# Substitutions in a minibinder against a Chitinophagaceae NodB homology domain-containing protein

The binder covered a largely polar surface of helices and loops on its target, a NodB homology domain-containing protein from Chitinophagaceae. One part of this surface offered histidine and phenylalanine rings for packing, while another presented hydrogen-bonding groups beside a cluster of arginines. All structures and binding effects described here were inferred by computation, and none was measured.

Target sequence: METNAEEGDSNTAAFFYRPLMLLLVLITTTKTTREGKLNHLQNNVPNDQPKEETVRASPPKKKKKKIYLTFDDGPNRGTRKVLSIAQQELVPVTFFIIGEHVFASTSQHATFDSLRIADSIELCNHSYTHAHNRYERFYRQPDSVVKDFMRCHDSLDLNNTIVRTPGRNIWRVDTLTFTDLKKSAAAADSLQKAGFTIMGWDLEWHYDHKTFTLKNRSADLMQEIDSLFAHNRTKVPEHLVVLAHDQVYDDPDDSCELHELIKTLKKREEYELVVASKYPGVKAPQ

Starting binder, 84 residues: SRAEVRAELHGMSDDELEEAYRRYARQYYGDPDDDGDYADPGPMETFLNAQFNAGADDDDEDEDSEADEAARAELLARLLRKAR

Backbone model:
């Protein structure tokens, strides 16, 4: 979707913005040919030719298992801690942002602005209102659900259509379909028909909802990660999506646990951290 | 249970209820621009709904009762009056 440059610059007495680019839902059907150009990662590993001799060709590298560290409910105080750790360790992470939170204070808006310009950070849609935590009523109204997510997409000027549904583990990625609570299925299907890709999770880093503190240490989460891969218990083999919640990491002990998790993951040569748009079946950002 | 959540919240003074809300809001949203930034009904509804979600039984798939709806409205009004 493309907007022409706006002609609003003559409004010096009022804010001169214009405006933006973007989003009406102009459902421009981009032609199918663009879908045919969807880029999967090129195989960066050289072809496996047995080395009998010499030579410059290195052995082919084993394909790494992919881990997607994803963080819900930002921006909040914990969001800056997560960002700081990801930048220190130079690792990619994904945030699923609540639209209403971005506009709730100048501090939260500034946090979002920091995320937008940071390298290796992906920003995805967690709806505008997060249902105000009233999930059953929210999911009984599929049209309202779609409008809430469209509002978030448009208000944040997001460059992708990846969403996570509040309070529900739902998957709608290409042909992958999973719905944890059946009454949410109609809304999930409506989101997919509207062009959204819904990403759930394979593993949640649980926290105490009264204290906003982790229930498990990073070592426990590492054991669960290893077990899920060893038993093929992820939605897509060799790909594991971790759900965490930003607000937890305002606590210094828990931000330390996140930092330790990331350091441990970086040392594991069989694992690679990637952003949500690299998940199989997700279209590349436009 | 939700009845226990209603009893707990109604048993709080207005000061206690506001303190519980502000603690939740500070963690879930962050620092406001001033003390009144969290005086809007949206964040207060979000806080109250989180409390009622925590009271739901594992098998509780029903909609909120009329008692739950009335309690949410009354508690919201208390938070709004305190915030003025």
């Amino acid at each position: 979707m493309e907007t022409n440059a706006e002609e609003g610059d003559s409004n010096t007495a009022a804010f001169f913005y214009r405006p933006l680019m973007l989003l009406l839902v102009l459902i421009t059907t981009t032609k199918t040919t663009r879908e045919g150009k969807l880029n999967h990662l090129q195989n960066n590993v050289p072809n496996d030719q047995p080395k009998e001799e010499t030579v410059r060709a290195s052995p082919p590298k084993k394909k790494k298992k992919k881990i997607y560290l994803t963080f819900d409910d930002g921006p909040n105080r914990g969001t800056r801690k997560v960002l700081s750790i990801a930048q220190q360790e130079l690792v990619p992470v994904t945030f699923f942002i609540i639209g209403e939170h971005v506009f709730a204070s100048t501090s939260q808006h500034a946090t979002f602005d920091s995320l937008r310009i940071a390298d290796s950070i992906e920003l995805c849609n967690h709806s505008y209102t997060h249902a105000h935590n009233r999930y059953e009523r929210f999911y009984r109204q599929p049209d309202s659900v779609v409008k809430d997510f469209m509002r978030c997409h448009d208000s944040l000027d997001l460059n992708n259509t990846i969403v996570r549904t509040p309070g529900r583990n739902i998957w709608r990625v290409d042909t992958l379909t999973f719905t944890d609570l059946k009454k949410s299925a109609a809304a999930a299907d409506s989101l997919q028909k509207a062009g959204f890709t819904i990403m759930g999770w394979d593993l949640e880093w649980h926290y105490d909802h009264k204290t906003f503190t982790l229930k498990n240490r990073s070592a426990d989460l590492m054991q669960e990660i290893d077990s899920l891969f060893a038993h093929n218990r992820t939605k897509v083999p060799e790909h594991l999506v971790v759900l965490a919640h930003d607000q937890v990491y305002d606590d210094p002990d828990d931000s330390c646990e996140l930092h330790e998790l990331i350091k441990t993951l970086k040392k594991r040569e069989e694992y690679e951290l990637v952003v949500a748009s690299k998940y199989p079946g997700v279209k590349a950002p436009q | 249970s939700r009845a226990e959540v209603r009893a707990e919240l109604h048993g709080m003074s207005d000061d206690e209820l506001e303190e519980a809300y502000r603690r939740y809001a500070r963690q879930y949203y962050g620092d406001p621009d001033d003390d009144g930034d969290y005086a809007d009904p949206g964040p207060m509804e979000t806080f109250l709904n989180a409390q009622f979600n925590a009271g739901a039984d594992d098998d509780d798939e029903d909609e909120d009762s009329e008692a739950d709806e009335a309690a949410r409205a009354e508690l919201l009004a208390r938070l709004l009056r305190k915030a003025r």

In the starting model, binder helix 2 lay against target D73, R77, H101, F212 and Q247. Helix 3 ran along target H132, N133 and R134, and acidic residues in the following loop and helix 4 paired with target R134, R137 and R140. Each variant was made from the best design so far and compared with it.

Variant 1 carried Y24V+Q27I+Y38A. Binder Y24 and Q27 both rested on target F212 and formed hydrogen bonds to target N133 and the Q247 backbone, respectively, while binder Y38 had no consistent partner. The combination was predicted to be very harmful and was dropped. The binder could no longer be placed reliably. Valine and isoleucine cannot form side-chain hydrogen bonds, which may explain the loss, although the three substitutions were not separated.

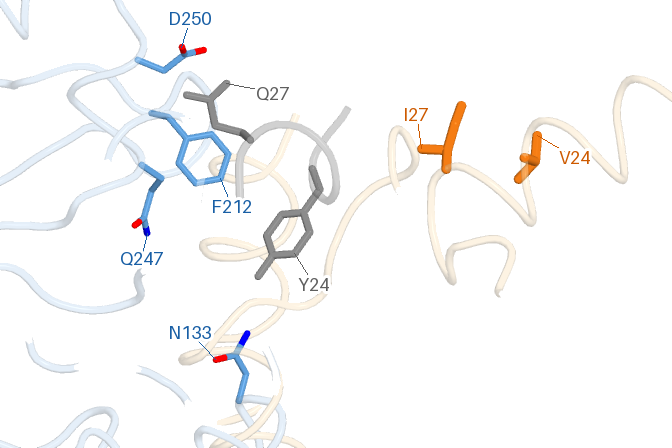
Q27I and Y24V, with the variant laid onto the earlier pose, showing old side chains in gray, new ones in orange and target N133, F212, Q247 and D250 in blue. In every panel, a dashed line is a polar contact in that particular model; the text follows the consensus of the predictions, so the two can differ.

Variant 2 combined R26Q+Y28V+R72Y. Binder R26 and R72 lay against target arginines R77 and R134, respectively, and binder Y28 contacted target D73, H101 and Q247. These changes were predicted to be harmless but brought no gain, so the starting design was retained. Q26 only grazed target R77, V28 met target F212, and Y72 made no lasting contact. Relief of charge repulsion may have offset the lost packing.

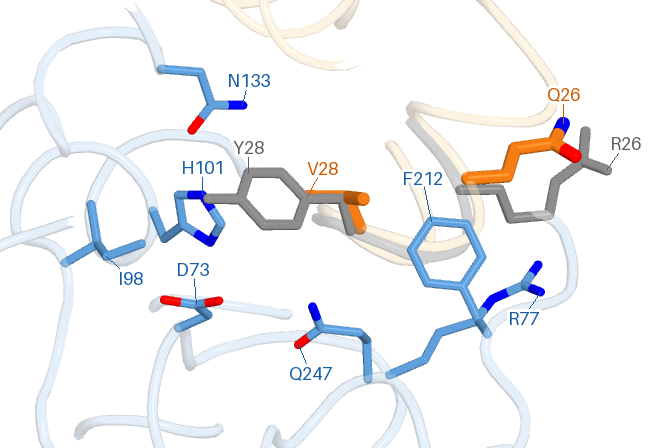
Y28V and R26Q, with target residues including D73, R77, H101, F212 and Q247.

Variant 3 introduced D33H+G42H+E69D. Binder D33 and G42 had no regular contacts, whereas E69 in helix 4 formed salt bridges with target R134 and R137. The predicted effect was neutral, and the set was not kept. In a shifted pose, H42 leaned on target H132, H33 remained free, and the shorter D69 bridged only to target R134. Gains and losses plausibly cancelled.

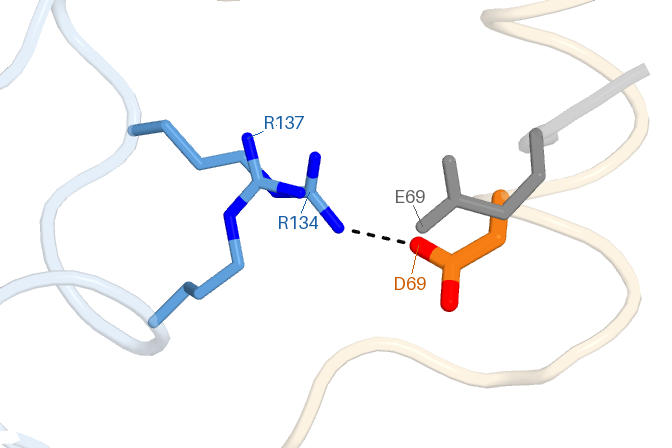
E69D beside target R134 and R137.

Variant 4 contained N53Y+E63K+E69R. Binder N53 in helix 3 hydrogen-bonded to the target N133 backbone, E63 paired with target R140, and E69 with target R134 and R137. Predicted to be severely harmful, the variant was discarded. It yielded no dependable pose. Two charge reversals facing an arginine cluster probably created repulsion, and replacing the asparagine may also have contributed.

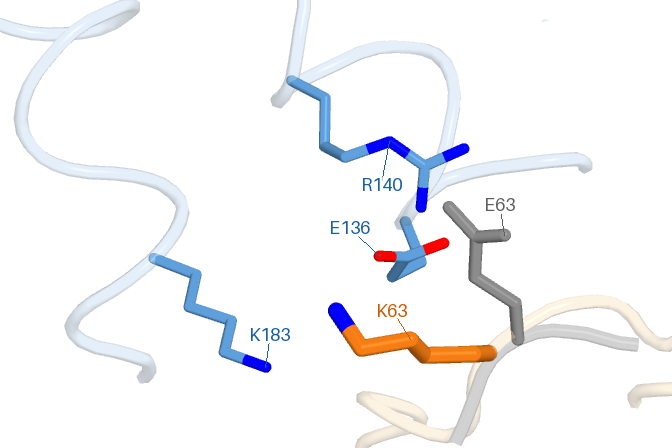
E63K with target E136, R140 and K183.

Variant 5 was N53F alone, replacing the binder amide that bonded to the target N133 backbone. This was predicted to be strongly harmful, and the starting design stood. The phenylalanine lay against target R134, but the hydrogen bond was gone, as was the bridge from binder E63 to target R140. A compact polar group appeared to suit this position better than an aromatic ring, consistent with variant 4.

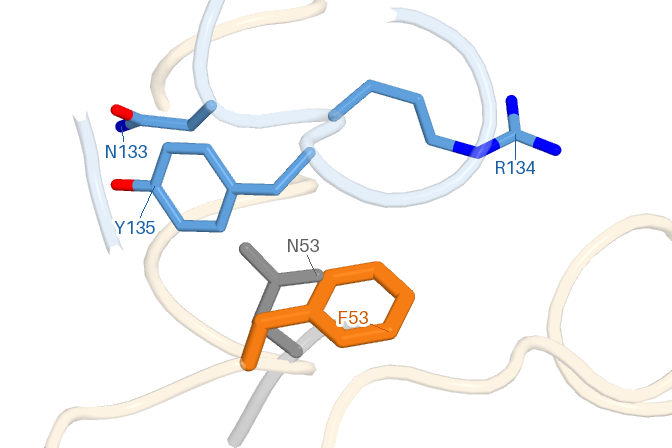
N53F next to target N133, R134 and Y135.

Variant 6 made the substitution G42Q in helix 3, where the glycine had no persistent target contact. It was predicted to be helpful and became the best design so far. The glutamine both packed against target H132 and hydrogen-bonded to it, while the pose shifted and binder E69 lost its bridge to target R137. The added hydrogen bond was a likely source of the gain. Histidine here had supplied packing alone in variant 3, though alongside other changes.

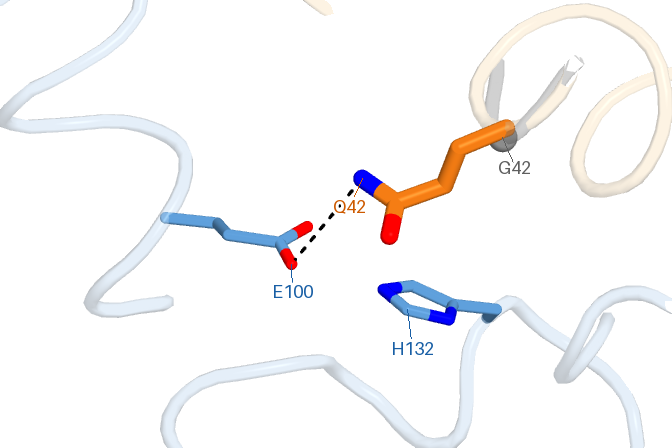
G42Q near target E100 and H132, with the old binder laid onto the new pose.

Variant 7 carried D62T+D64T+E69K. Binder D64 formed a salt bridge with target R134, while D62 and E69 by then only brushed target E136 and R134, respectively. The set was predicted to be harmful and was not adopted. The binder moved, T64 scarcely reached target R134, and T62 and K69 had no stable partners. Losing the bridge, and negative charge generally, near the target's arginines was the probable cost.

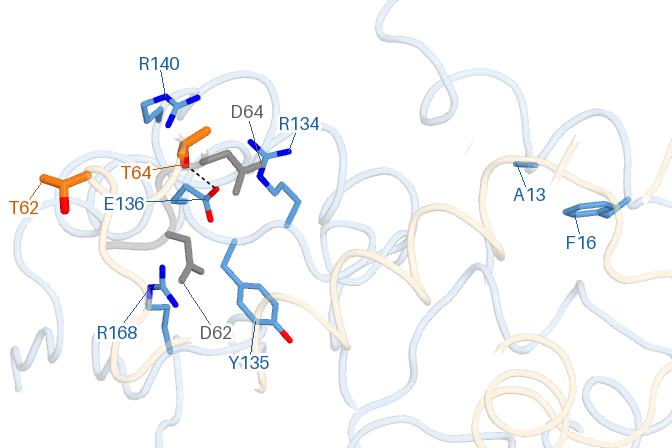
D64T and D62T, with target residues including R134, Y135, E136 and R140.

Variant 8 combined R2A+E45R+D62S. Neither binder R2 in helix 1 nor E45 in helix 3 consistently touched the target, and D62 had a marginal contact with target E136. The prediction was that the set would be very harmful, so it was rejected. No reliable complex emerged, and the earlier contacts did not explain so large a loss.

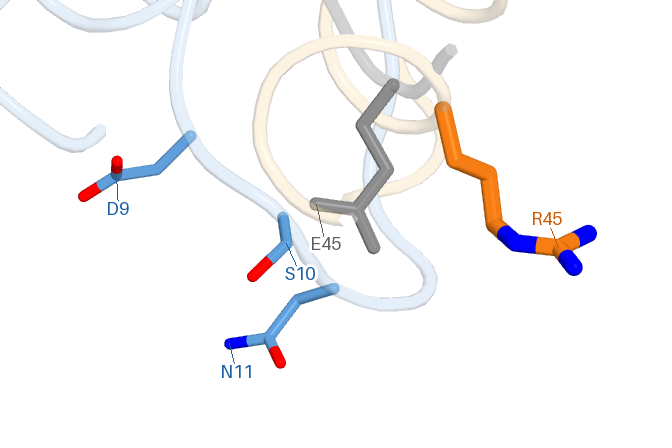
E45R near target D9, S10 and N11, with the variant superimposed on the earlier pose.

Variant 9 introduced E8Q+D57L+E69H. Binder E8 in helix 1 formed a salt bridge with target K210, loop residue D57 skimmed target F16 and Y17, and E69 lightly touched target R134. Together the substitutions were predicted to be highly harmful, and none was kept. The binder's placement became uncertain. Removing three carboxylates may have weakened attraction to the target's basic residues, but no single change could be blamed.

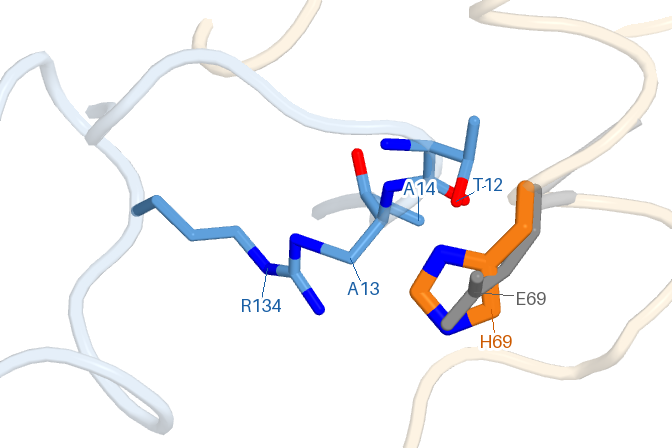
E69H near target T12, A13, A14 and R134, with the variant laid onto the earlier pose.

Variant 10 was A56S, in a binder loop that made glancing contact with target F16. The substitution was predicted to be harmful, and alanine was retained. The pose shifted, leaving the serine without a regular partner. A hydroxyl may suit the neighborhood of a phenyl ring less well than a methyl does, although so faint a contact was weak evidence.

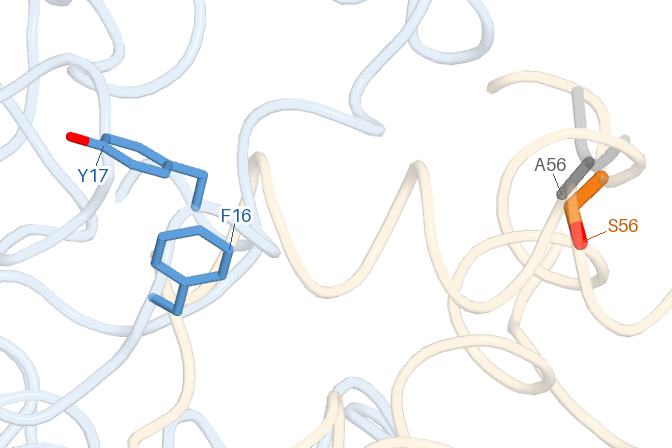
A56S with target F16 and Y17.

Variant 11 was F52L, at a helix 3 position with no sustained target contact. Predicted to be helpful, it joined G42Q in the best design so far. The leucine did not engage the target either, but the pose changed and binder D64 gained a salt bridge with target R140, while also nearing the like-charged target E136. The benefit was presumably indirect, with the smaller side chain perhaps letting the binder settle differently.

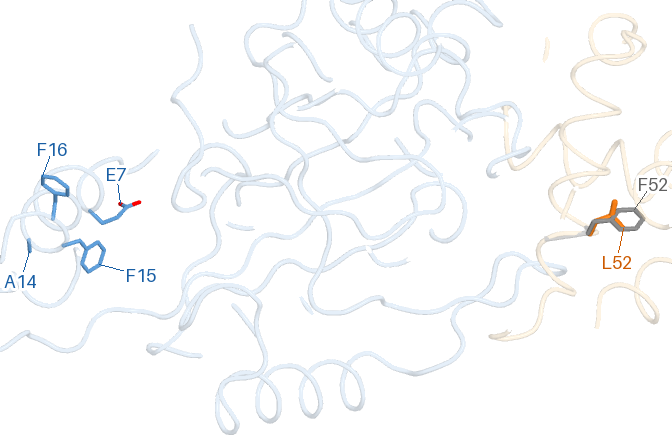
F52L with target E7, A14, F15 and F16.

Variant 12 contained D62H+D64E+R72W. Binder D62 and D64 both lay near target E136, D64 bridged target R134 and R140, and binder R72 rested against target R134. The combination was predicted to be harmful and was set aside. H62 and E64 made only slight contact with target E136 and R134, respectively, and W72 made none consistently. Both bridges vanished although glutamate preserved the charge, suggesting that side-chain length mattered at position 64. Lost packing at position 72 may have added to the cost.

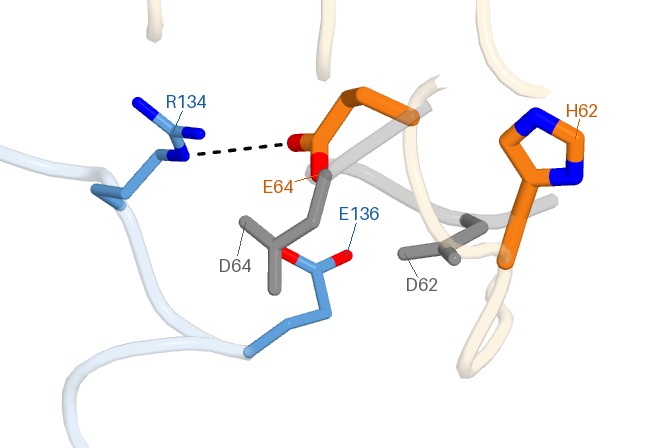
D64E and D62H beside target R134 and E136, with the old binder superimposed on the new pose.

Variant 13 carried Y28M+D35G+D62S. Binder Y28 then contacted target D73 and H101 and hydrogen-bonded to target H130 and, through its backbone, H101. Binder D35 had no fixed partner, and D62 sat near the like-charged target E136. The set was predicted to be helpful, and all three were carried forward. In the altered pose, M28 fitted against target H101 and Q247 with a backbone hydrogen bond to target Q108, G35 grazed target A104, and S62 hydrogen-bonded to target E136. Binder Q27 also engaged target R77, while binder D33 lost its contacts with target S105 and T106. Exchanging repulsion for a hydrogen bond and a rigid ring for a flexible chain were both plausible benefits. Neither was isolated, and D62S had also been part of the unfavorable variant 8.

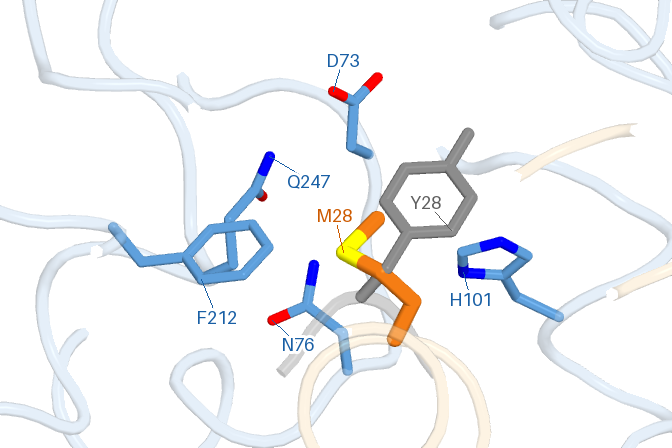
Y28M among target D73, N76, H101, F212 and Q247, with the old binder laid onto the new pose.

Variant 14 made the substitution A25M in helix 2, where the alanine had no steady partner on the target. It was predicted to be harmless, without advantage, and was not kept. The methionine also stayed clear of the target. A shift in pose added hydrogen bonds from binder Q27 to target D250 and from binder Y29 to target H101 and Q108, so extra contacts did not by themselves signal a better design.

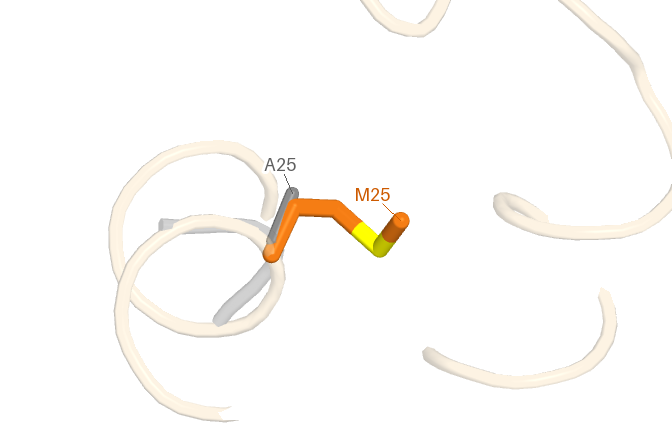
A25M, with no target residue close enough to be drawn.

Variant 15 was A20L, at another helix 2 position without regular target contact. The change was predicted to make essentially no difference, and the best design so far stood. The leucine found no partner, suggesting that this position tolerated extra bulk because it lay outside the interface.

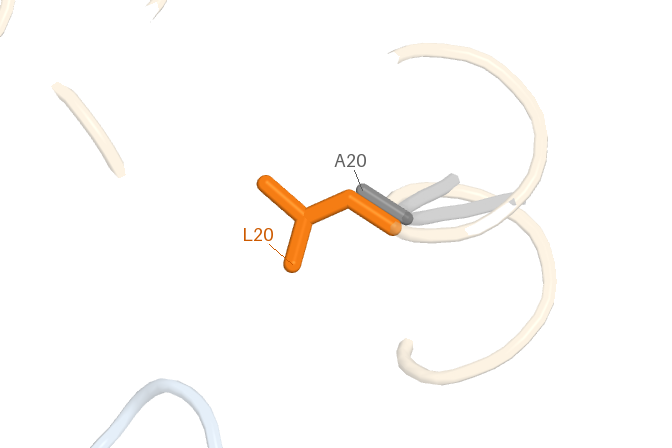
A20L, with no target residue near enough to appear.

Variant 16 was R72Q in helix 4, where the binder arginine lay against target R134 despite their like charges. It was predicted to be harmful, and arginine was retained. The glutamine hardly reached target R134, and binder S62 and E63 lost hydrogen bonds to target E136 and the Y135 backbone, respectively. The arginine's packing may have helped seat the neighboring binder loop. Any such role seemed to depend on context, since R72Y had been tolerated within variant 2.

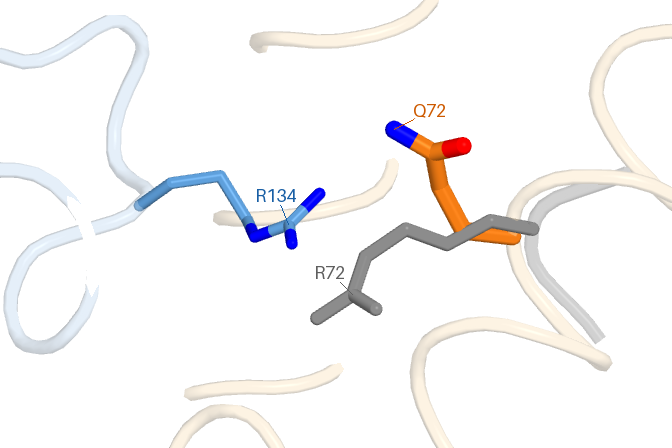
R72Q beside target R134.

The best design overall was variant 13, which differed from the start by Y28M+D35G+G42Q+F52L+D62S and was predicted to be far better than it.

Final binder sequence: SRAEVRAELHGMSDDELEEAYRRYARQMYGDPDDGGDYADPQPMETFLNAQLNAGADDDDESEDSEADEAARAELLARLLRKAR

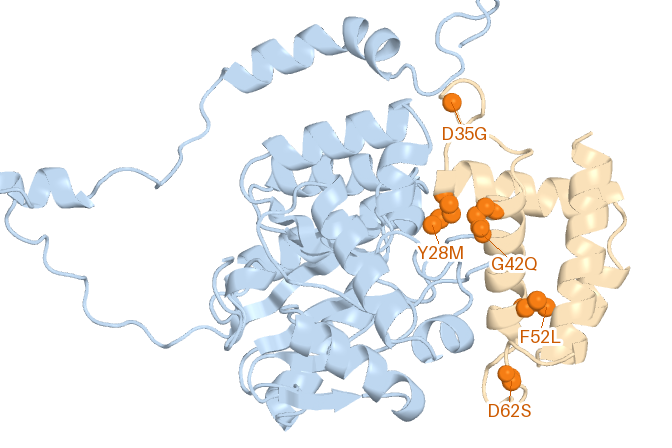
The whole final complex, with the target in pale blue, the binder in pale orange and side chains that differ from the start as orange spheres.

The predictions favored a binder that met the target's H132–R134 loop with polar side chains from helix 3: Q42, T46, N49 and N53. Single substitutions supported glutamine at binder position 42 and asparagine at 53, along with leucine at 52 and alanine at 56, which made little or no direct contact. On helix 2, the preferred design kept Y24 and Q27, which combined hydrogen bonding with packing against target F212, and set M28 and Y29 against target H101. The evidence for positions 24, 27 and 28 came only from combined changes, and Y29 was never varied.

Toward the target's basic residues, the predictions favored acidic partners, with binder D64 facing target R134 and R140, E69 facing R134, and E8 facing K210. The preferred design offered neutral S62 to the acidic target E136 and kept the long side chain of R72 against target R134. The models disfavored an aromatic ring at binder position 53, glutamine at 72, and combinations that stripped the hydrogen-bonding groups from 24 and 27, replaced D64, or removed or reversed the negative charge at 8, 45, 63 or 69.